# Substitutions at a nanobody's interface with the protease Prp

The starting design was a 120-residue nanobody that lay against the ribosomal processing cysteine protease Prp mainly through CDR2, with help from the framework and CDR3.

Prp target: MIKAIFQLNKSKQITGYRISGHALFLPKGMDIVCAGVSALTIAITNELRNDVSVDHDNGFISVSEVQPSLVNITLTHTLLSGLQSIAEQYPDNLTVEQLTSLEA

Starting nanobody: EVQLLESGGGEVQPGGSLRLSCAASGFDISDYEVSWYRQAPGKQREWVSVIYPVGAGLYAESVKGRFTISRDNAKNTLYLQMSSLRAEDTAVYYCARGGSEDSDESQISWGQGTLVTVKP

Predicted complex (target, then binder):
């Protein structure tokens, strides 16, 4: 099971995301879902602009402090949309959540 | 027994290039996240780049576009191609194998490091 969690601000701009799963980045048991999520996540993350904060460890990539430039908005929404399309076809393999930060 | 042996460090001029190598033994390099870190004198060790089993690399913002991580699975060797080098790239560079939540090894395995000096 791969979990993708996106953090959104009040304007629905993506400010961060975390992609995780036990076998997500391992070659053993690499299926079409793991390969697609891994490749898309890595490619998009590398293209983000403006000093984003990237954290990685075994089995996850976590990105925060994404600035809402036109390039970054396009890239992060492309990632969200791509992962949602995969999750629609493979709901037992991928979940995608969107969490909105609510401030009074 | 896991061993990581870095090489290829040396002195270069600003704007120059170096290629670092890390010969791995005791594990298959294609099965793990394998990374480059660096530590400048008086500073904390910082992550530089990682290559994933799928073969894609991820980079710290400070090195994007200048450094390229790669591996040769047949030689069980990790590489870091460095270009457009700057004085702030001066550091001891380490390769590291990540641990796994599902493996017997939970700790990061480190090499001894190779010194890169970019002259002012």

The structures were modeled, and every verdict on binding is a prediction drawn from them, with nothing measured. Numbering runs sequentially along each chain.

In CDR2, Y52 and P53 met Prp's F25 loop, while A56, G57 and L58 lay along the target helix bearing I42, T45 and N46. The nanobody's W47 and V50 rested against target H56, and its E101 and D102 hydrogen-bonded to target H22.

## A56L + G98Y + E101P

In the starting nanobody, A56 touched target I42, G98 grazed target N58, and E101 bonded to target H22. The predicted effect was positive, and this mutant became the parent, the design on which further substitutions were made.

L56 reached both A39 and I42 on the target helix. Y98 hydrogen-bonded to target H56 and leaned on D57, and P101 traded the old hydrogen bond for contact with target L26 and N58. Fuller packing probably helped, though no one substitution could be credited.

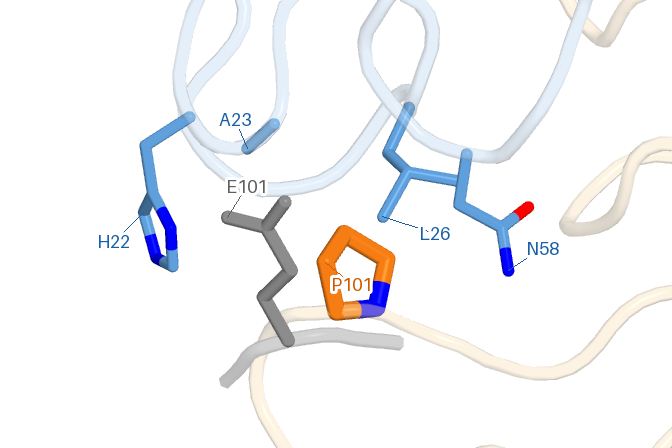
E101P is shown near Prp H22, A23, L26 and N58, with the old side chain gray, the new one orange and target residues blue. Each close-up shows one of several predicted models, with close polar atoms joined by dashes; the discussion ignores those that don't recur across predictions.

## E33L + P101G + D102Y

The parent's E33 skimmed target F25 and the stretch from H56 to G59. Its P101 touched target L26 and N58, and D102 bonded to target H22. This mutant outperformed the parent in silico and replaced it.

L33 settled against target F25, and the G101 backbone bonded to target N58. Y102 hydrogen-bonded to the target backbone from G21 to A23. Leucine plausibly suited a site between a phenylalanine and an aspartate better than glutamate had, but the loop changes may have mattered as much.

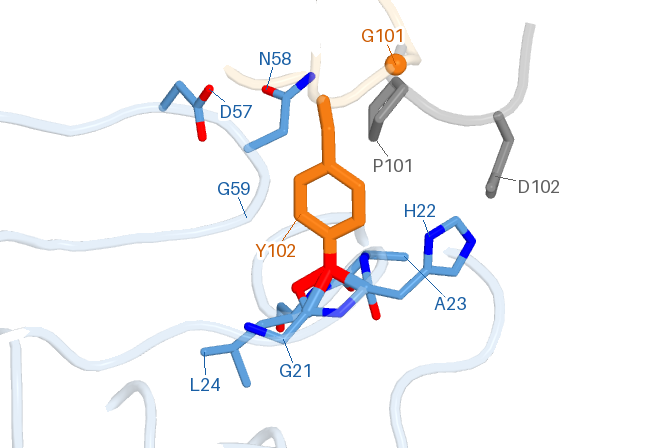
D102Y and P101G are shown near Prp G21, H22, A23 and N58, with the old binder laid onto the new pose.

## Y32P + L33I + S100G

Nanobody L33 rested on target F25, while Y32 brushed target P27 and S100 brushed target L26 and N58. The predicted effect was strongly negative, and the parent was kept.

The mutant could not be placed reliably on Prp, so there were no new contacts to read. A proline followed by a beta-branched residue may have distorted CDR1.

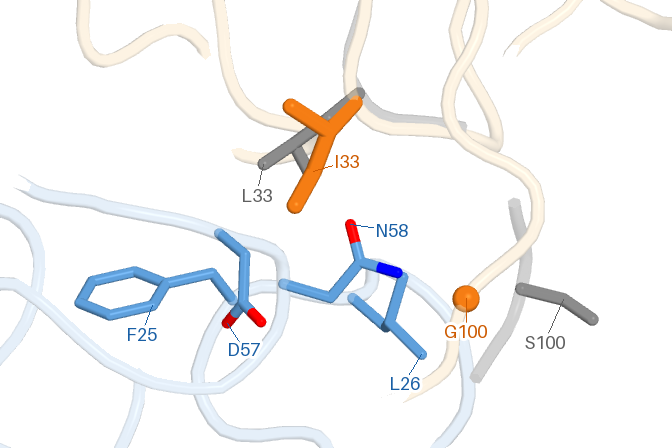
L33I and S100G are overlaid on the parent's pose beside Prp F25, L26, D57 and N58.

## S30M + L56V + Y102L

The parent's S30 only grazed target P27, but L56 covered target A39 and I42, and Y102 bonded to the backbone around target H22. The mutant underperformed badly in silico and was dropped.

No dependable complex emerged. Valine has less reach than leucine, so weaker packing on the helix was one possible cause.

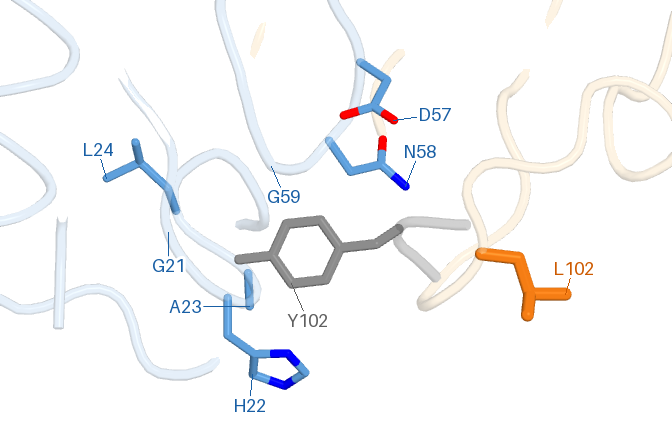
Y102L is superimposed on the parent's pose near Prp G21, H22, A23 and G59.

## D28T + Y98E

Nanobody D28 had no lasting contact with Prp, whereas Y98 bonded to target H56 and lay against D57. The pair had a large negative predicted effect and was not kept.

The binding geometry was left uncertain. Losing the aromatic ring may have been costly in this version of CDR3, although an indirect effect of D28T could not be excluded.

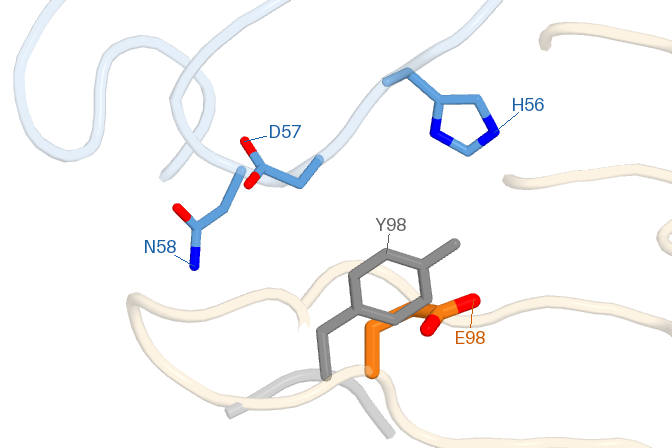
Y98E appears beside Prp H56, D57 and N58.

## L56W + G57L + G99L

L56 sat on the target helix, and the backbones of nanobody G57 and G99 bonded to target N46 and N58, respectively. In silico, the parent far outperformed this mutant and stayed.

The model found no convincing placement. Adding this much bulk where the loops ran close to Prp may have crowded the interface.

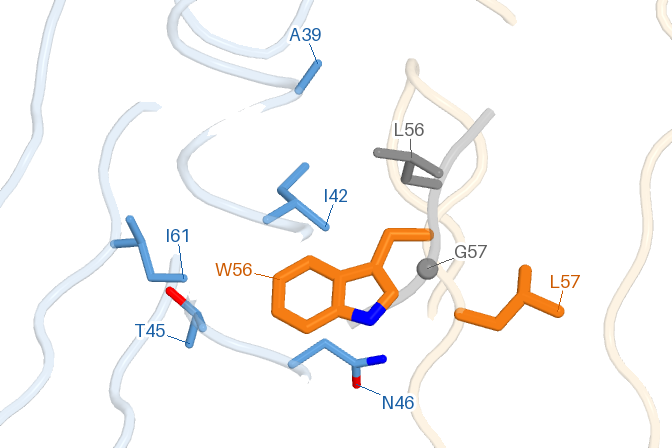
L56W and G57L are drawn with Prp A39, I42, T45 and N46.

## S30D + L33I

Nanobody S30 lay at the fringe near target P27, and L33 touched target F25. The predicted effect was sharply negative, leaving the parent unchanged.

There was no trustworthy pose to inspect. Both mutants carrying L33I had fared poorly, hinting that branching near the backbone fitted badly there, but isoleucine was never tested alone.

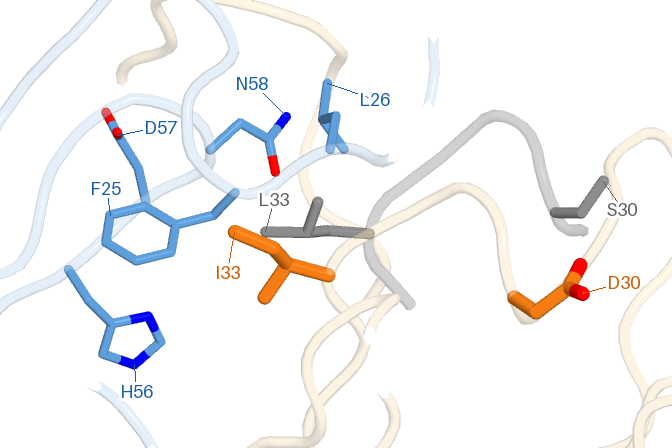
L33I and S30D appear with Prp F25, L26 and H56 to N58.

## S30G + G57A + G99P

The parent's S30 skimmed target P27, while G57 and G99 made backbone hydrogen bonds to target N46 and N58. This combination underperformed by a wide margin in silico and was discarded.

Its position on Prp was unresolved. Proline lacks an amide hydrogen and restricts the backbone, which could have spoiled the approach to target N58.

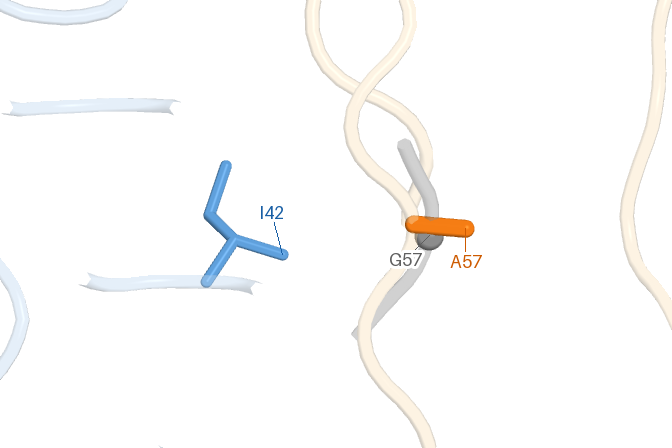
G57A is laid onto the parent's pose next to Prp I42.

## S30D + G57T + Y98G

Here S30, near target P27, changed along with G57 and Y98, the nanobody's hydrogen-bond partners for target N46 and H56. The parent was retained after a strongly negative predicted effect.

No reliable contacts could be assigned. Glycine at 98 left no side chain to engage target H56, a plausible but unproven cause.

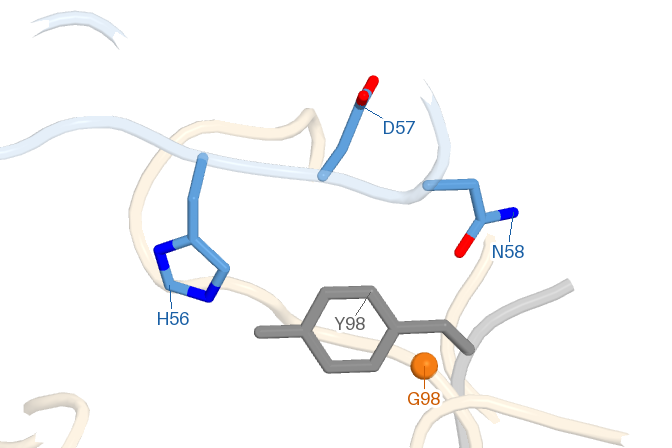
Y98G is overlaid on the parent's pose by Prp H56, D57 and N58.

## L33Y + L56Y + Y98L

In the parent, L33 met target F25, L56 met target A39 and I42, and Y98 bonded to target H56. The mutant heavily underperformed in silico and was set aside.

The complex was too uncertain to interpret. Leucine at 98 could offer no side-chain hydrogen bond, and the new tyrosines may have been too large for their sites.

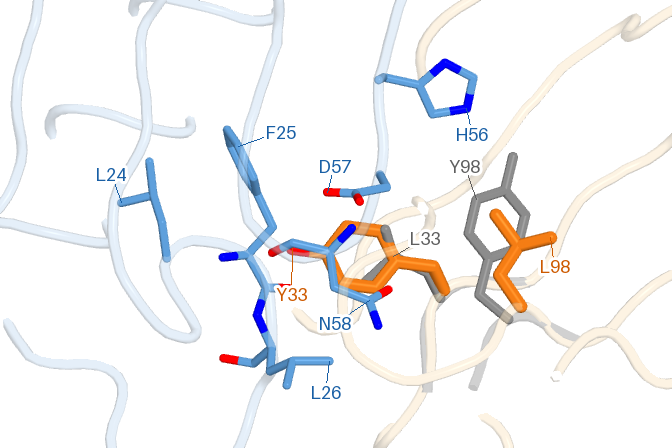
L33Y and Y98L are superimposed on the parent's pose near Prp F25, H56 and D57.

## L33R + G57A + G99A

Nanobody L33 lay against target F25, and the two glycines bonded through their backbones to target N46 and N58. The predicted effect was large and negative, so the parent stood.

No clear binding mode appeared. Arginine brought charge to a hydrophobic contact, and even alanine may have restricted a turn that relied on G99.

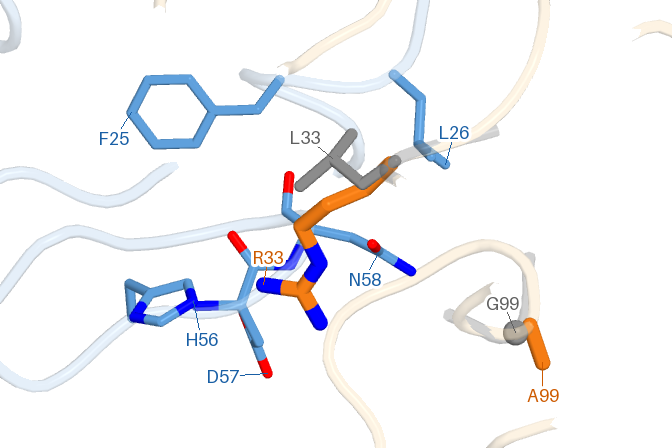
L33R and G99A are placed on the parent's pose beside Prp F25, L26 and N58.

## Y52L + L58I + Y102R

The parent's Y52 touched target F25 and I42, L58 touched target T45 and H56, and Y102 lay along the target's H22 loop. The parent outperformed the mutant by far in silico and was kept.

Without a credible pose, the reason stayed open. Leucine at 52 may have been too short to bridge Prp's loop and helix as tyrosine had.

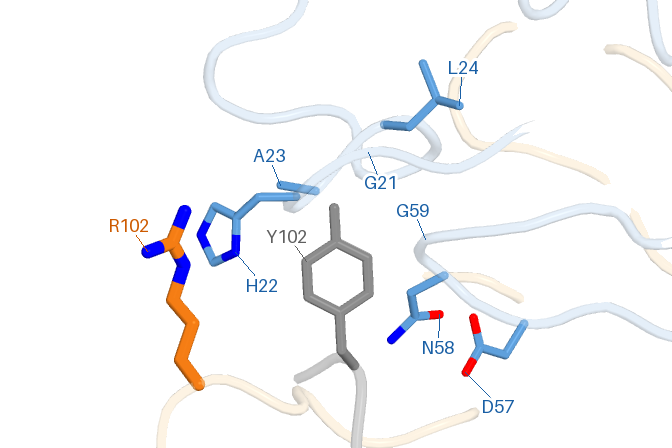
Y102R is laid onto the parent's pose near Prp G21, H22, A23 and D57.

## Y52W + P53V + Y102F

Nanobody Y52 bridged target F25 and I42, P53 nestled against target F25, L26, P27 and M30, and Y102 bonded to the target backbone. A strongly negative predicted effect ruled this mutant out.

It had no well-defined placement. Enlarging residue 52 while removing the rigid proline beside it could have reshaped CDR2, and the lost hydroxyl at 102 could not be judged separately.

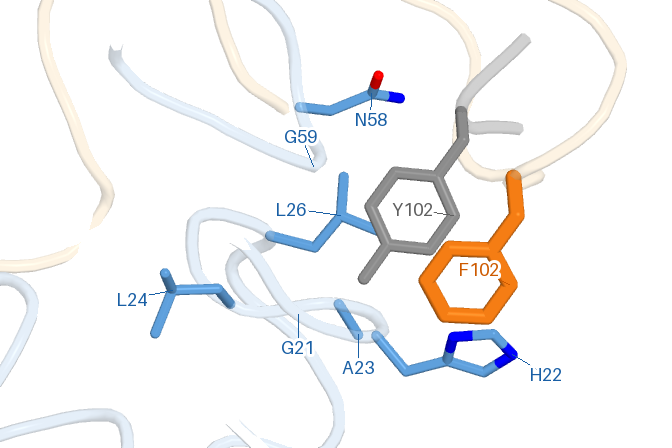
Y102F is drawn with Prp G21 to L24, N58 and G59.

## L33R + P53W + L56V

The parent's L33 and P53 both contacted Prp's F25 loop, and L56 contacted its helix. In silico the mutant underperformed severely and was not carried forward.

Modeling gave no firm arrangement. All three substitutions altered nonpolar contacts, so added charge, added bulk or lost reach could each have contributed.

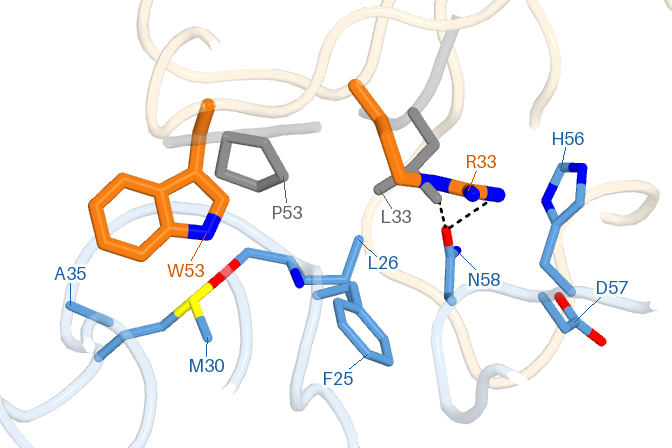
P53W and L33R appear among Prp F25, L26, M30 and A35.

## V54M + G57T + Y102D

Nanobody V54 touched target A35, the G57 backbone bonded to target N46, and Y102 bonded to the backbone of target G21, H22 and A23. The predicted effect was positive, and the mutant became the new parent.

M54 lay against target S38 and A39, and L58 gained target I42 and N46. Yet T57 only brushed the helix, D102 held no steady contact, and nanobody L33 and P53 lost target F25. Methionine's flexible, nonpolar reach may have improved the fit along the helix, but with so many losses the contacts did not fully explain the gain.

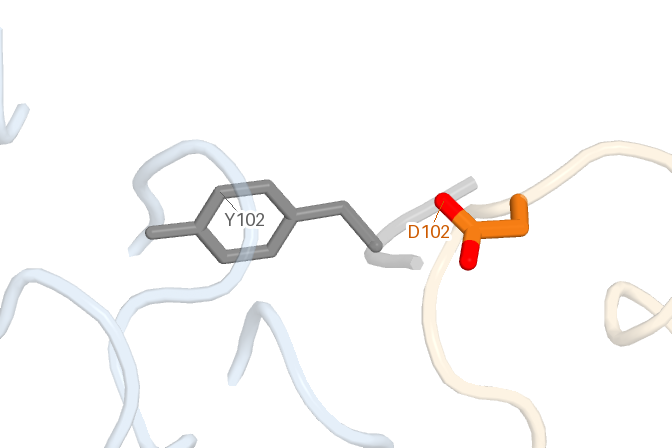
Y102D is shown with the old binder laid onto the new pose and no Prp residue close enough to draw.

## Y98E + S100G

In the new parent, Y98 bonded to target H56 and leaned on D57, while S100 skimmed target L26 and N58. This mutant outperformed the parent in silico and took its place.

E98 kept a hydrogen bond to target H56, and the G100 backbone bonded to target N58. Nanobody G99 and G101 gained backbone-to-backbone bonds with target N58 and A23, respectively, and L33 regained target F25. The extra glycine probably let CDR3 lie closer to Prp. Since Y98E had fared poorly alongside D28T in an earlier parent, its value appeared to depend on context.

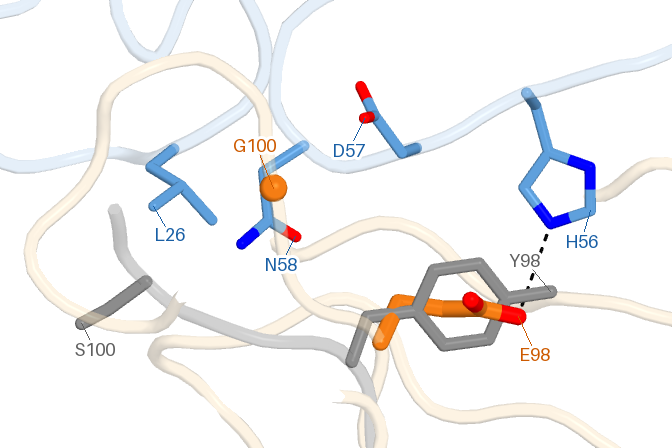
Y98E and S100G are shown beside Prp L26, H56, D57 and N58.

## Y32L + L56W + T57Y

Nanobody Y32 grazed target L26, L56 covered target A39 and I42, and T57 lightly touched target I42 and N46. The predicted effect was steeply negative, and the parent remained.

The mutant could not be positioned with confidence. Every mutant with an aromatic residue at 56 had done poorly, suggesting limited room against the helix, though each carried other substitutions.

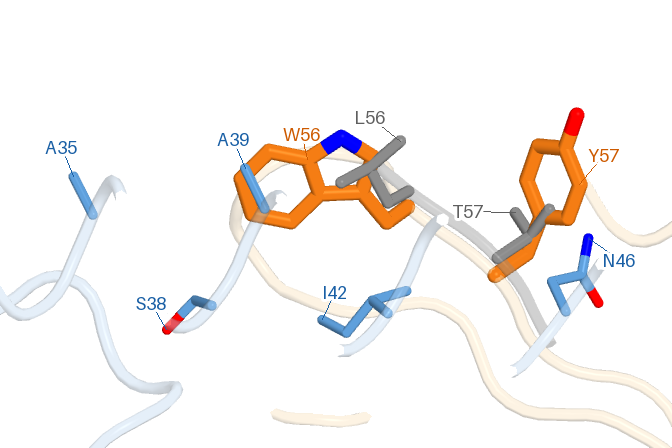
L56W and T57Y are drawn with Prp A35, S38, A39, I42 and N46.

## D31R + L58V + G99Y

The parent's D31 brushed target L26 and P27, L58 rested on target I42, T45 and N46, and G99 paired with the backbone of target N58. The mutant greatly underperformed in silico and was rejected.

No reliable structure was obtained. Valine may have fallen short of the helix, and tyrosine may have disrupted the glycine-rich turn.

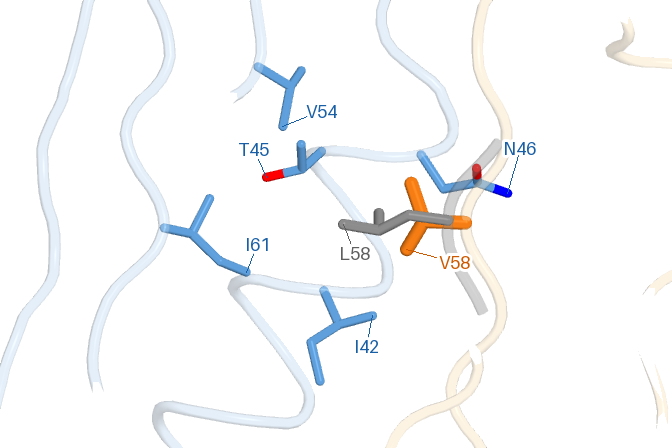
L58V is overlaid on the parent's pose near Prp I42, T45 and N46.

## The design with E33L + V54M + A56L + G57T + G98E + S100G + E101G

The best design overall was the one reached with Y98E + S100G. It far outperformed the starting nanobody in silico, and its interface was predicted with confidence.

Final nanobody: EVQLLESGGGEVQPGGSLRLSCAASGFDISDYLVSWYRQAPGKQREWVSVIYPMGLTLYAESVKGRFTISRDNAKNTLYLQMSSLRAEDTAVYYCAREGGGDSDESQISWGQGTLVTVKP

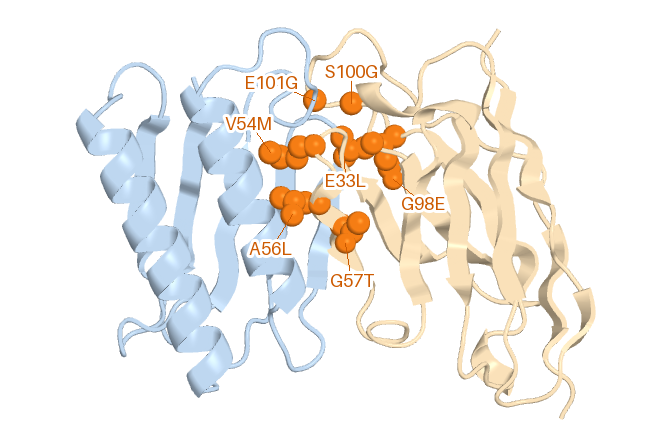
The whole final complex is shown with Prp pale blue, the nanobody pale orange and side chains that differ from the start as orange spheres.

Against Prp's helix from S38 to N46, the predictions favored flexible, medium-sized hydrophobic side chains, supplied by nanobody M54, L56 and L58. At the target's F25 loop they favored leucine at 33, tyrosine at 52 and proline at 53. Nanobody W47 and V50 covered target H56, and K64 bonded to the target backbone, but these were never varied.

In CDR3, the predictions favored a side chain at 98 able to hydrogen-bond to target H56, followed by glycines at 99 to 101 whose backbones could reach target A23, D57 and N58. Tyrosine at nanobody 102 was dispensable despite its extensive contacts, as was glycine at 57.

Because substitutions always came in groups, the warnings remained tentative. The predictions disfavored nanobodies with aromatic residues or valine at 56, beta-branched residues at 33 or 58, arginine or tyrosine at 33, no hydrogen-bonding side chain at 98, or replacements for Y52, P53 or G99.